# Mutating a minibinder against GldD

The target was the gliding motility lipoprotein GldD from Bacteroidota.

Target sequence: MQTAKLFLVSILFFISCGGNQEQGAPRPRGFERIDFPKREYSRYHLDNCHYSFDLPVYAEVKLDPYPAAEECWYNVYYKPFGATLHLSYRQVKDRKDLFKLLNDSREMVFKHVMRADQIVENYVGTDKFQGIFYELDGSTATNAQFYVTDSTEHFLRGSLYFETKTNQDSIAPVLKFIKADMMHLIQTLEWEK

Starting binder sequence: MLKVKELKFRIKDGYAYLLQVRAYDEDKDEEIDVIVPEGQRKPIPVSQLGLDPSPYEDFLKDN

Co-folded model of the target and the binder:
């Protein structure tokens, strides 16, 4: 059974030599403790728009200022972290259009995956929609993207990026925190007529 | 029934190598977490990612 070999990998993780190193590496000097906001959410409705979701109380939502021709495109600003989630919405015209939207979403991720060390595909959804949340580890312009769709009428895509370039070690705790807020946004997503 | 929840891949030279599959067994109400042995990590072109979880669901049923 192939599962037995997988458990051997887990056992190696627990082999700690008796040379117990107290606390491992000392806390780096000059790093301030990151004070993360309390996780509190409120329902966010977009006027004349086809979706709503729970938004962290520390975040702001604004209409995307650039593509004036596209309905329901918004940016979620995670202001304490200098991070922005770009939301782009499309109505699905037919099945051919759905496959194009799916393929476009994959191609956007593919452009970044060539520089990534790892990718994680998280299958997300409710009884009302299905999608994929992508995490990219490595030196890439965006570390998180997703799409969700009901496959008939609504298609929503999101991409997260940071305004200021920093090393990956300093981003990791913030990215983990924001991922939880993005997953909550997805889990609370409602399509609206 | 097995529902894939998470697929982790290592990326190298335009190929993806499946490292880990996490799924939910609806019949047993249990999470499943399978680490793919290194010798069984077949290269998948990255252009094929995100198309269909069915082959990974079938993998979990067979293992």
């Amino acid at each position: 059974m192939q599962t037995a070999k997988l458990f051997l990998v887990s056992i190696l993780f627990f082999i700690s030599c008796g040379g117990n190193q107290e606390q491992g590496a000392p806390r780096p000097r000059g790093f301030e403790r990151i004070d993360f906001p309390k996780r509190e959410y409120s329902r966010y409705h977009l006027d004349n728009c086809h979706y709503s979701f729970d938004l962290p109380v520390y975040a702001e939502v604004k209409l995307d200022p650039y593509p004036a021709a596209e309905e329901c495109w918004y940016n979620v600003y995670y202001k304490p972290f200098g991070a922005t989630l770009h939301l782009s919405y499309r109505q699905v015209k037919d099945r051919k259009d759905l496959f194009k939207l799916l393929n476009d979403s994959r191609e956007m991720v593919f452009k970044h995956v060539m520089r990534a060390d790892q990718i994680v595909e998280n299958y997300v959804g409710t009884d009302k929609f299905q999608g994929i949340f992508y995490e990219l580890d490595g030196s890439t312009a965006t570390n998180a993207q997703f799409y969700v769709t009901d496959s008939t009428e609504h298609f929503l895509r999101g991409s997260l990026y940071f305004e200021t370039k920093t090393n990956q070690d300093s981003i990791a705790p913030v990215l983990k925190f924001i991922k939880a807020d993005m997953m909550h946004l997805i889990q609370t997503l409602e399509w609206e007529k | 029934m097995l529902k894939v929840k998470e697929l982790k891949f290592r990326i190298k030279d335009g190929y993806a190598y499946l490292l880990q599959v996490r799924a939910y067994d609806e019949d047993k109400d249990e999470e499943i977490d399978v680490i793919v042995p290194e010798g069984q990590r077949k290269p998948i072109p990255v252009s094929q990612l995100g198309l269909d979880p069915s082959p990974y669901e079938d993998f979990l049923k067979d293992n």

All structures and binding outcomes described here were computed, and none was measured.

## The first strand and the loops

The first mutant, I11L/G14Y/S47I/Q48D, ranked far lower than the starting design, which remained the incumbent. Binder I11, in the first strand, had made a backbone hydrogen bond to target D117 and nestled among V113, D117, Q118 and I119. In the binder's loops, the S47 backbone had bonded to target R106, while G14 and Q48 only grazed the surface. The mutant could not be placed reliably on GldD. Disturbing I11 or S47 was a plausible cause, but no single mutation could be blamed.

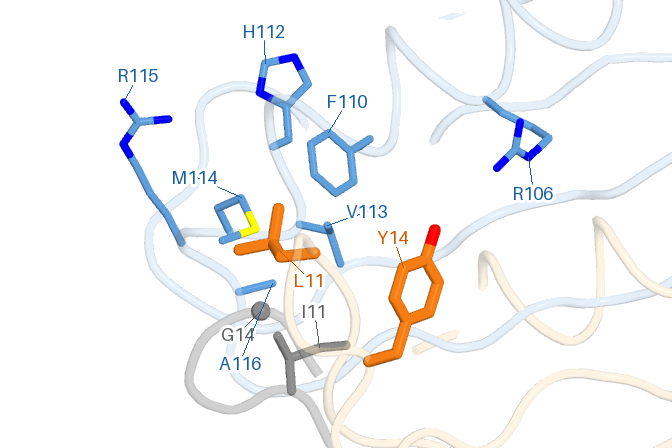
I11L and G14Y laid onto the earlier pose near target F110, V113 and M114, with old side chains in gray, new ones in orange and target residues in blue. Each close-up shows one of several predicted models, with close polar atoms joined by dashes; the description keeps to bonds found in a majority of the models.

V36L left predicted affinity essentially unchanged and was not kept. Neither valine nor the longer leucine made a lasting contact from this binder loop position. Elsewhere, binder L49 came to rest against target I119 and E121, without evident benefit.

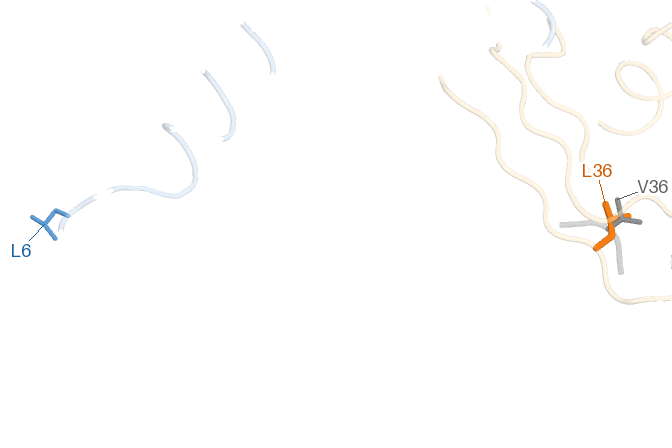
The V36L mutation, with target L6.

I35V also ranked level with the incumbent and was set aside. This residue, in the binder's third strand, had no persistent contact with GldD in either form, which probably explained why losing a methyl group mattered so little.

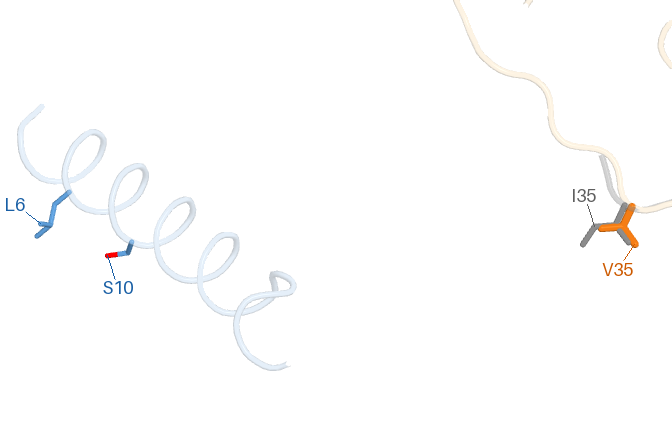
The I35V mutation, with target L6 and S10.

R10F brought a predicted loss and was dropped. Both side chains only brushed target D117 and Q118 from the binder's first strand, so the contacts did not explain the result. Arginine may have offered a loose electrostatic attraction to D117 that phenylalanine could not.

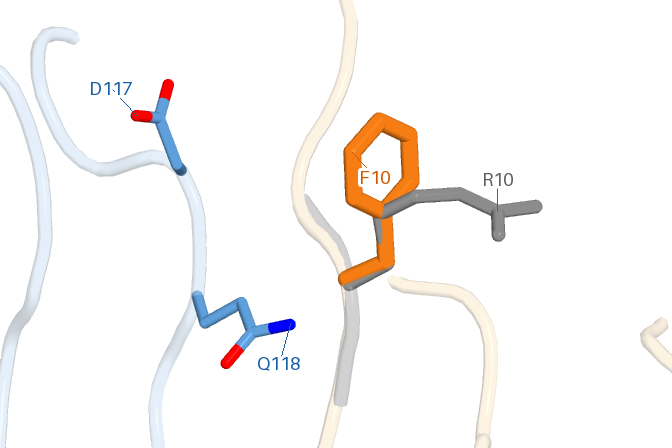
R10F beside target D117 and Q118.

## The helix and the loop before it

With P55K, predicted affinity increased, and this mutant became the incumbent. Position 55 lay in the binder's helix, and neither proline nor lysine engaged the target consistently, so any effect was presumably indirect. Proline restricts the backbone and lacks an amide hydrogen, and replacing it may have let the helix and the preceding loop settle more favorably. The added charge could also have contributed.

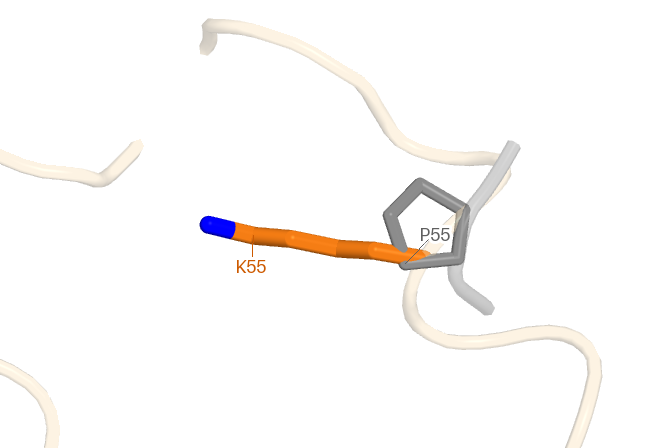
The P55K mutation, with no target residue near enough to be drawn.

F9R/V46L/G50W/P53F was a far poorer predicted binder and was discarded. All four binder positions had been in the interface. F9 had paired its backbone with target I119 and laid its ring against I119 and E121, V46 had touched target V113, the G50 backbone had bonded to target E121, and P53 had leaned on target Y123. No dependable binding geometry emerged for the mutant. A charge in place of the F9 ring and a bulky indole at position 50 were both reasonable suspects, though their effects could not be separated.

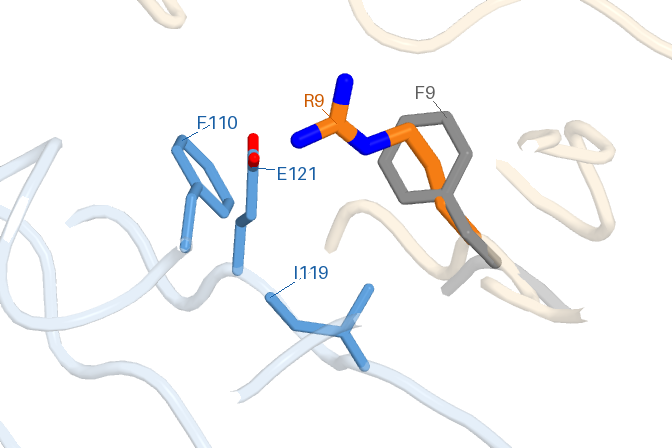
F9R laid onto the earlier pose, with target F110, I119 and E121.

G50M alone produced a large predicted loss, so glycine stayed. The methionine reached target F110, but the backbone hydrogen bond to target E121 disappeared and the binder shifted on the surface. Binder S47 and L49 lost their backbone bonds to target R106, and binder L51 parted from the same arginine. A new contact between binder V46 and target M114 did not compensate. Glycine allows backbone angles and close approaches that other residues resist, and the loop probably needed that freedom to present its hydrogen-bonding groups.

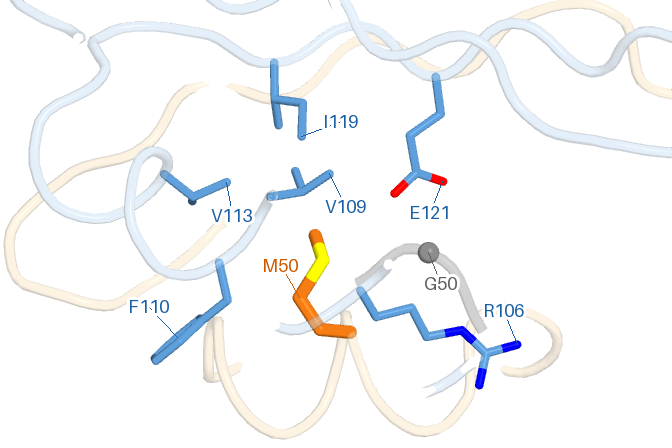
G50M with the old binder laid onto the new pose, among target residues including R106, F110 and E121.

## The strand pairing with target D117 to Y123

L7I ranked lower than the incumbent and was not carried forward. Like leucine, the binder's isoleucine paired its backbone with target E121 and lay against target Y123. The differences appeared next door, where binder K8 gained contact with target Q118 and binder F9 lost contact with E121. Moving the side-chain branch closer to the backbone may have nudged these neighbors into a less favorable fit.

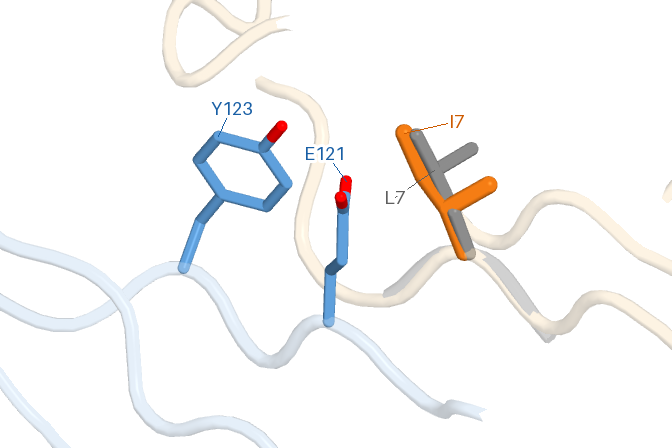
L7I beside target E121 and Y123.

V4A/L7F/K8R/I11M was expected to be a much weaker binder, and the incumbent stood. Shortening binder V4 removed its contact with target Y123. F7 and M11 retained their predecessors' partners, and R8 stayed against target V120 while adding a hydrogen bond and packing with target Q118. These modest changes hardly accounted for so large a drop. Phenylalanine and methionine may have touched the same residues while matching their shape less well.

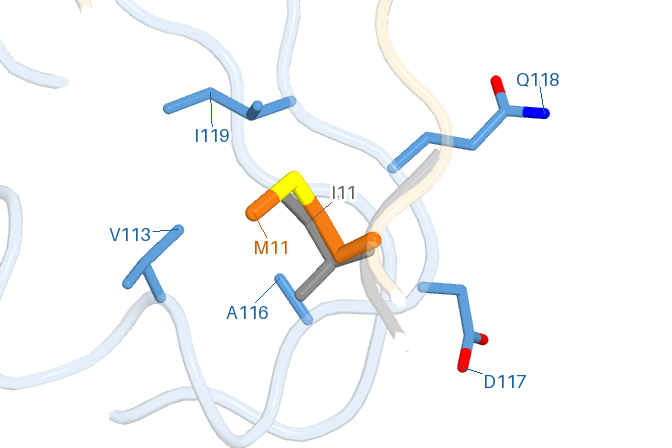
I11M among target V113, A116, D117, Q118 and I119.

Predicted affinity decreased sharply with E6I/L7I/L49P/L51A, which was rejected. In the binder's strand, E6 had rested on target V120, whereas I6 only skimmed V120, E121 and N122; I7 retained the leucine's contacts. In the loop, P49 still met target F110 as L49 had, but the backbone bond to target R106 was gone. A51 no longer reached R106, and the unchanged binder G50 lost its bond to E121. Distortion of the loop was a likely contributor, although L7I had already been unfavorable alone.

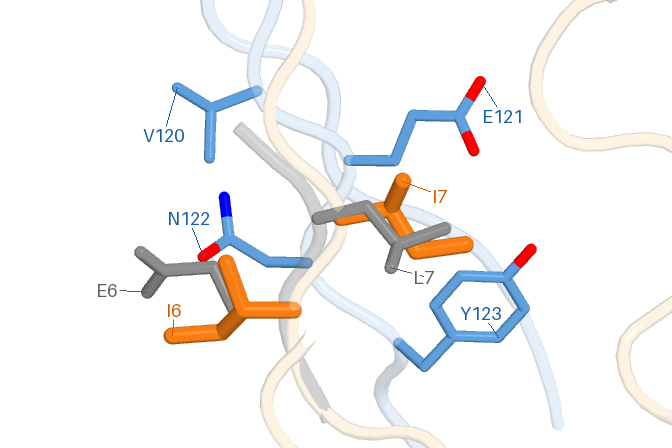
L7I and E6I alongside target V120, E121, N122 and Y123.

E6S/L18V/A23G/E30K gave a predicted gain and became the incumbent, with K55 retained. Binder S6 exchanged the glutamate's contact with target V120 for a hydrogen bond to target N122, whose amide was a natural partner for a small hydroxyl. Positions 18 and 23 in the binder's second strand and 30 in its third had no sustained target contact before or after, though binder L19 now settled against target Q118. The serine bond was an appealing explanation, but the gain could be assigned only to the four mutations together.

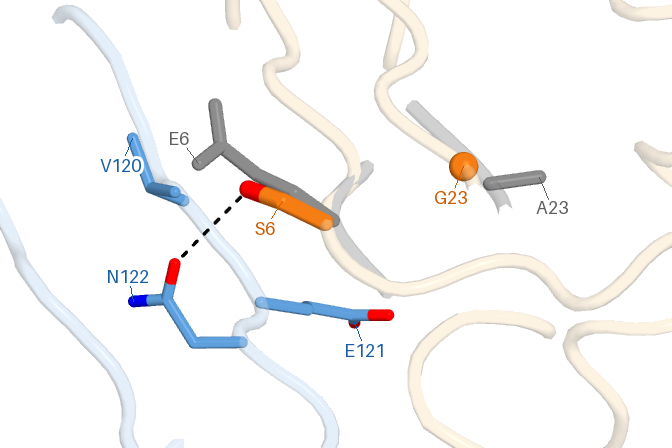
E6S and A23G, with target V120, E121 and N122.

L7W/R10Q/I11R/P53A ranked far lower than this new incumbent and went no further. Binder L7 and P53 had both lain against target Y123, I11 had occupied the patch around target V113 and I119, and R10 had been peripheral. The mutant's position on GldD was too uncertain for contacts to be read. Putting a charge on a largely nonpolar patch while resizing two partners of Y123 plausibly undermined both ends of the paired strand.

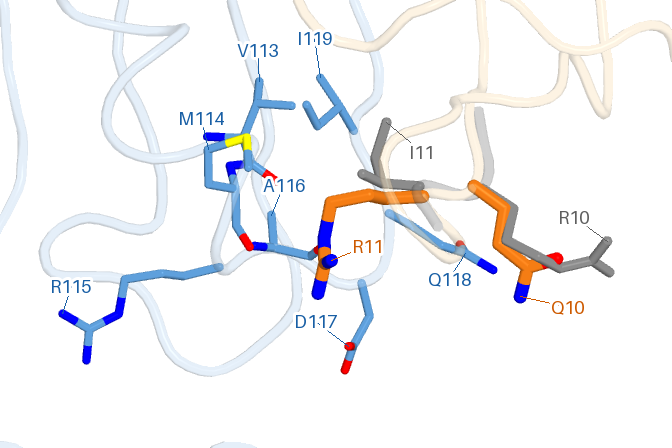
I11R and R10Q beside the target stretch from V113 to I119.

S6E/L7K/S47D/G50S led to a large predicted loss and was not adopted. The restored binder E6 touched target V120 and N122 without the serine's hydrogen bond. K7 preserved the backbone pairing and added a salt bridge to target E121 and a hydrogen bond to target Y123. In the loop, however, D47 lost the backbone bond to target R106, and S50 lost the one to E121. Elsewhere in the binder, V4 met Y123 and the V46 backbone bonded to R106, but F9 no longer packed against target I119, nor I11 against target D117 and Q118. The new polar bonds apparently could not offset a disturbed loop and looser strand packing.

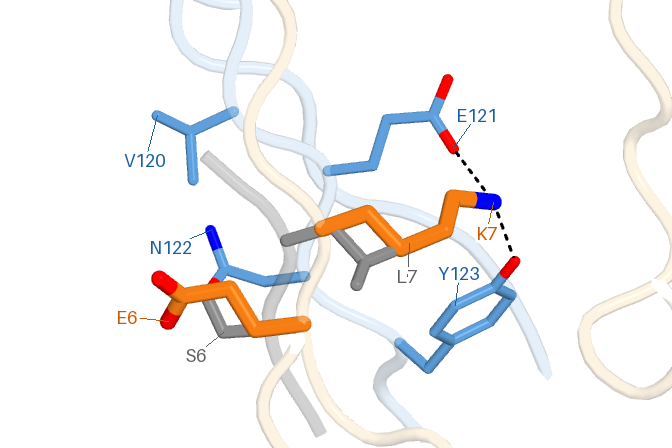
L7K and S6E alongside target V120, E121, N122 and Y123.

## The periphery and the loop facing target R106

L2V made no appreciable difference to the ranking, and the incumbent was retained. Neither side chain held on to GldD from this position at the start of the binder's first strand. Nearby, binder V4 picked up contact with target Y123, to no apparent advantage.

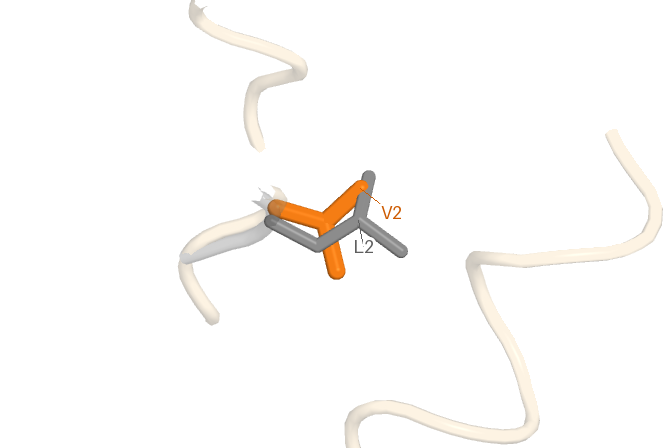
The L2V mutation, with no target residue within drawing range.

F59Y was likewise neutral for predicted affinity and was left behind. Both rings stayed out of regular contact with the target, so the hydroxyl added to the binder's helix presumably had no partner on GldD.

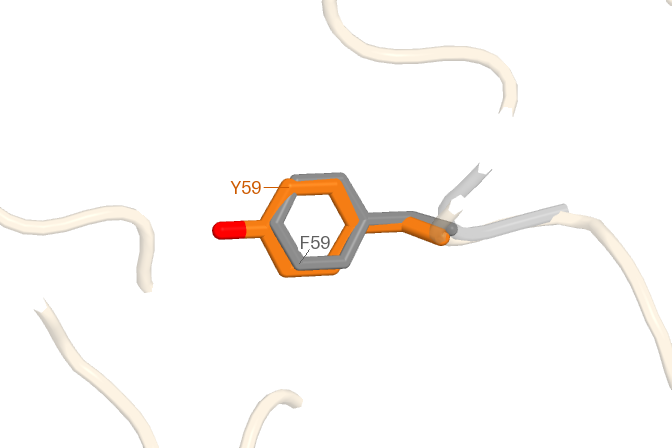
The F59Y mutation, with no target residue close enough to appear.

G50Q was expected to be a far weaker binder and was discarded. Glutamine lost the backbone bond to target E121 and found no stable contact in return. Binder S6 now touched target N122 without hydrogen bonding, and binder F9 and I11 lost their packing with target I119 and D117, respectively. New contacts from binder V4 to target Y123 and from binder V46 to target F110 did not rescue it. Since polar glutamine and nonpolar methionine both fared badly, the trouble probably lay in having a sizable side chain here, whatever its chemistry.

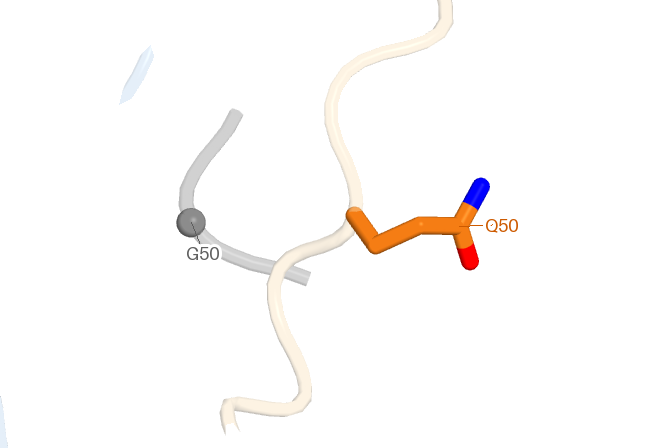
G50Q with the old binder laid onto the new pose and no target residue near enough to be drawn.

The best design overall was therefore E6S/L18V/A23G/E30K/P55K, which ranked far higher than the start and had a confidently predicted interface.

Final binder sequence: MLKVKSLKFRIKDGYAYVLQVRGYDEDKDKEIDVIVPEGQRKPIPVSQLGLDPSKYEDFLKDN

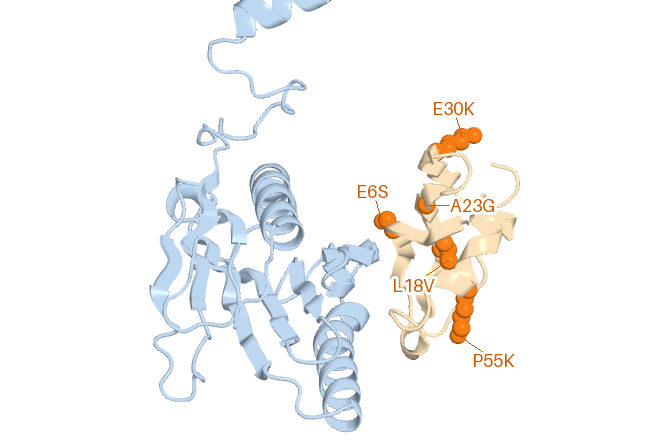
The whole final complex, with the target in pale blue, the binder in pale orange and the side chains that differ from the start as orange spheres.

## What GldD wants from a binder

The predictions favored a binder strand whose K5, L7, F9 and I11 paired through their backbones with target Y123, E121, I119 and D117, respectively. Hydrophobic side chains reinforced that pairing: leucine at position 7, where even isoleucine was poorer, phenylalanine at 9 and isoleucine at 11. The last two were changed only alongside other mutations, so their exact requirements remained less certain. Arginine was preferred to phenylalanine at position 10, and a small polar serine at 6, facing target N122, belonged to a favorable combination.

The other anchor was the binder loop, with backbone bonds from S47 and L49 to target R106 and from G50 to target E121, supported by packing from binder V46, L49, L51 and P53. Glycine at 50 was the clearest preference, as every mutant that replaced it ranked far lower. Away from the contact surface, lysine was favored over proline at 55, while conservative single mutations changed little. The predictions argued against crowding the loop, placing charges at the strand's hydrophobic positions, or accepting new side-chain contacts at the cost of existing backbone hydrogen bonds.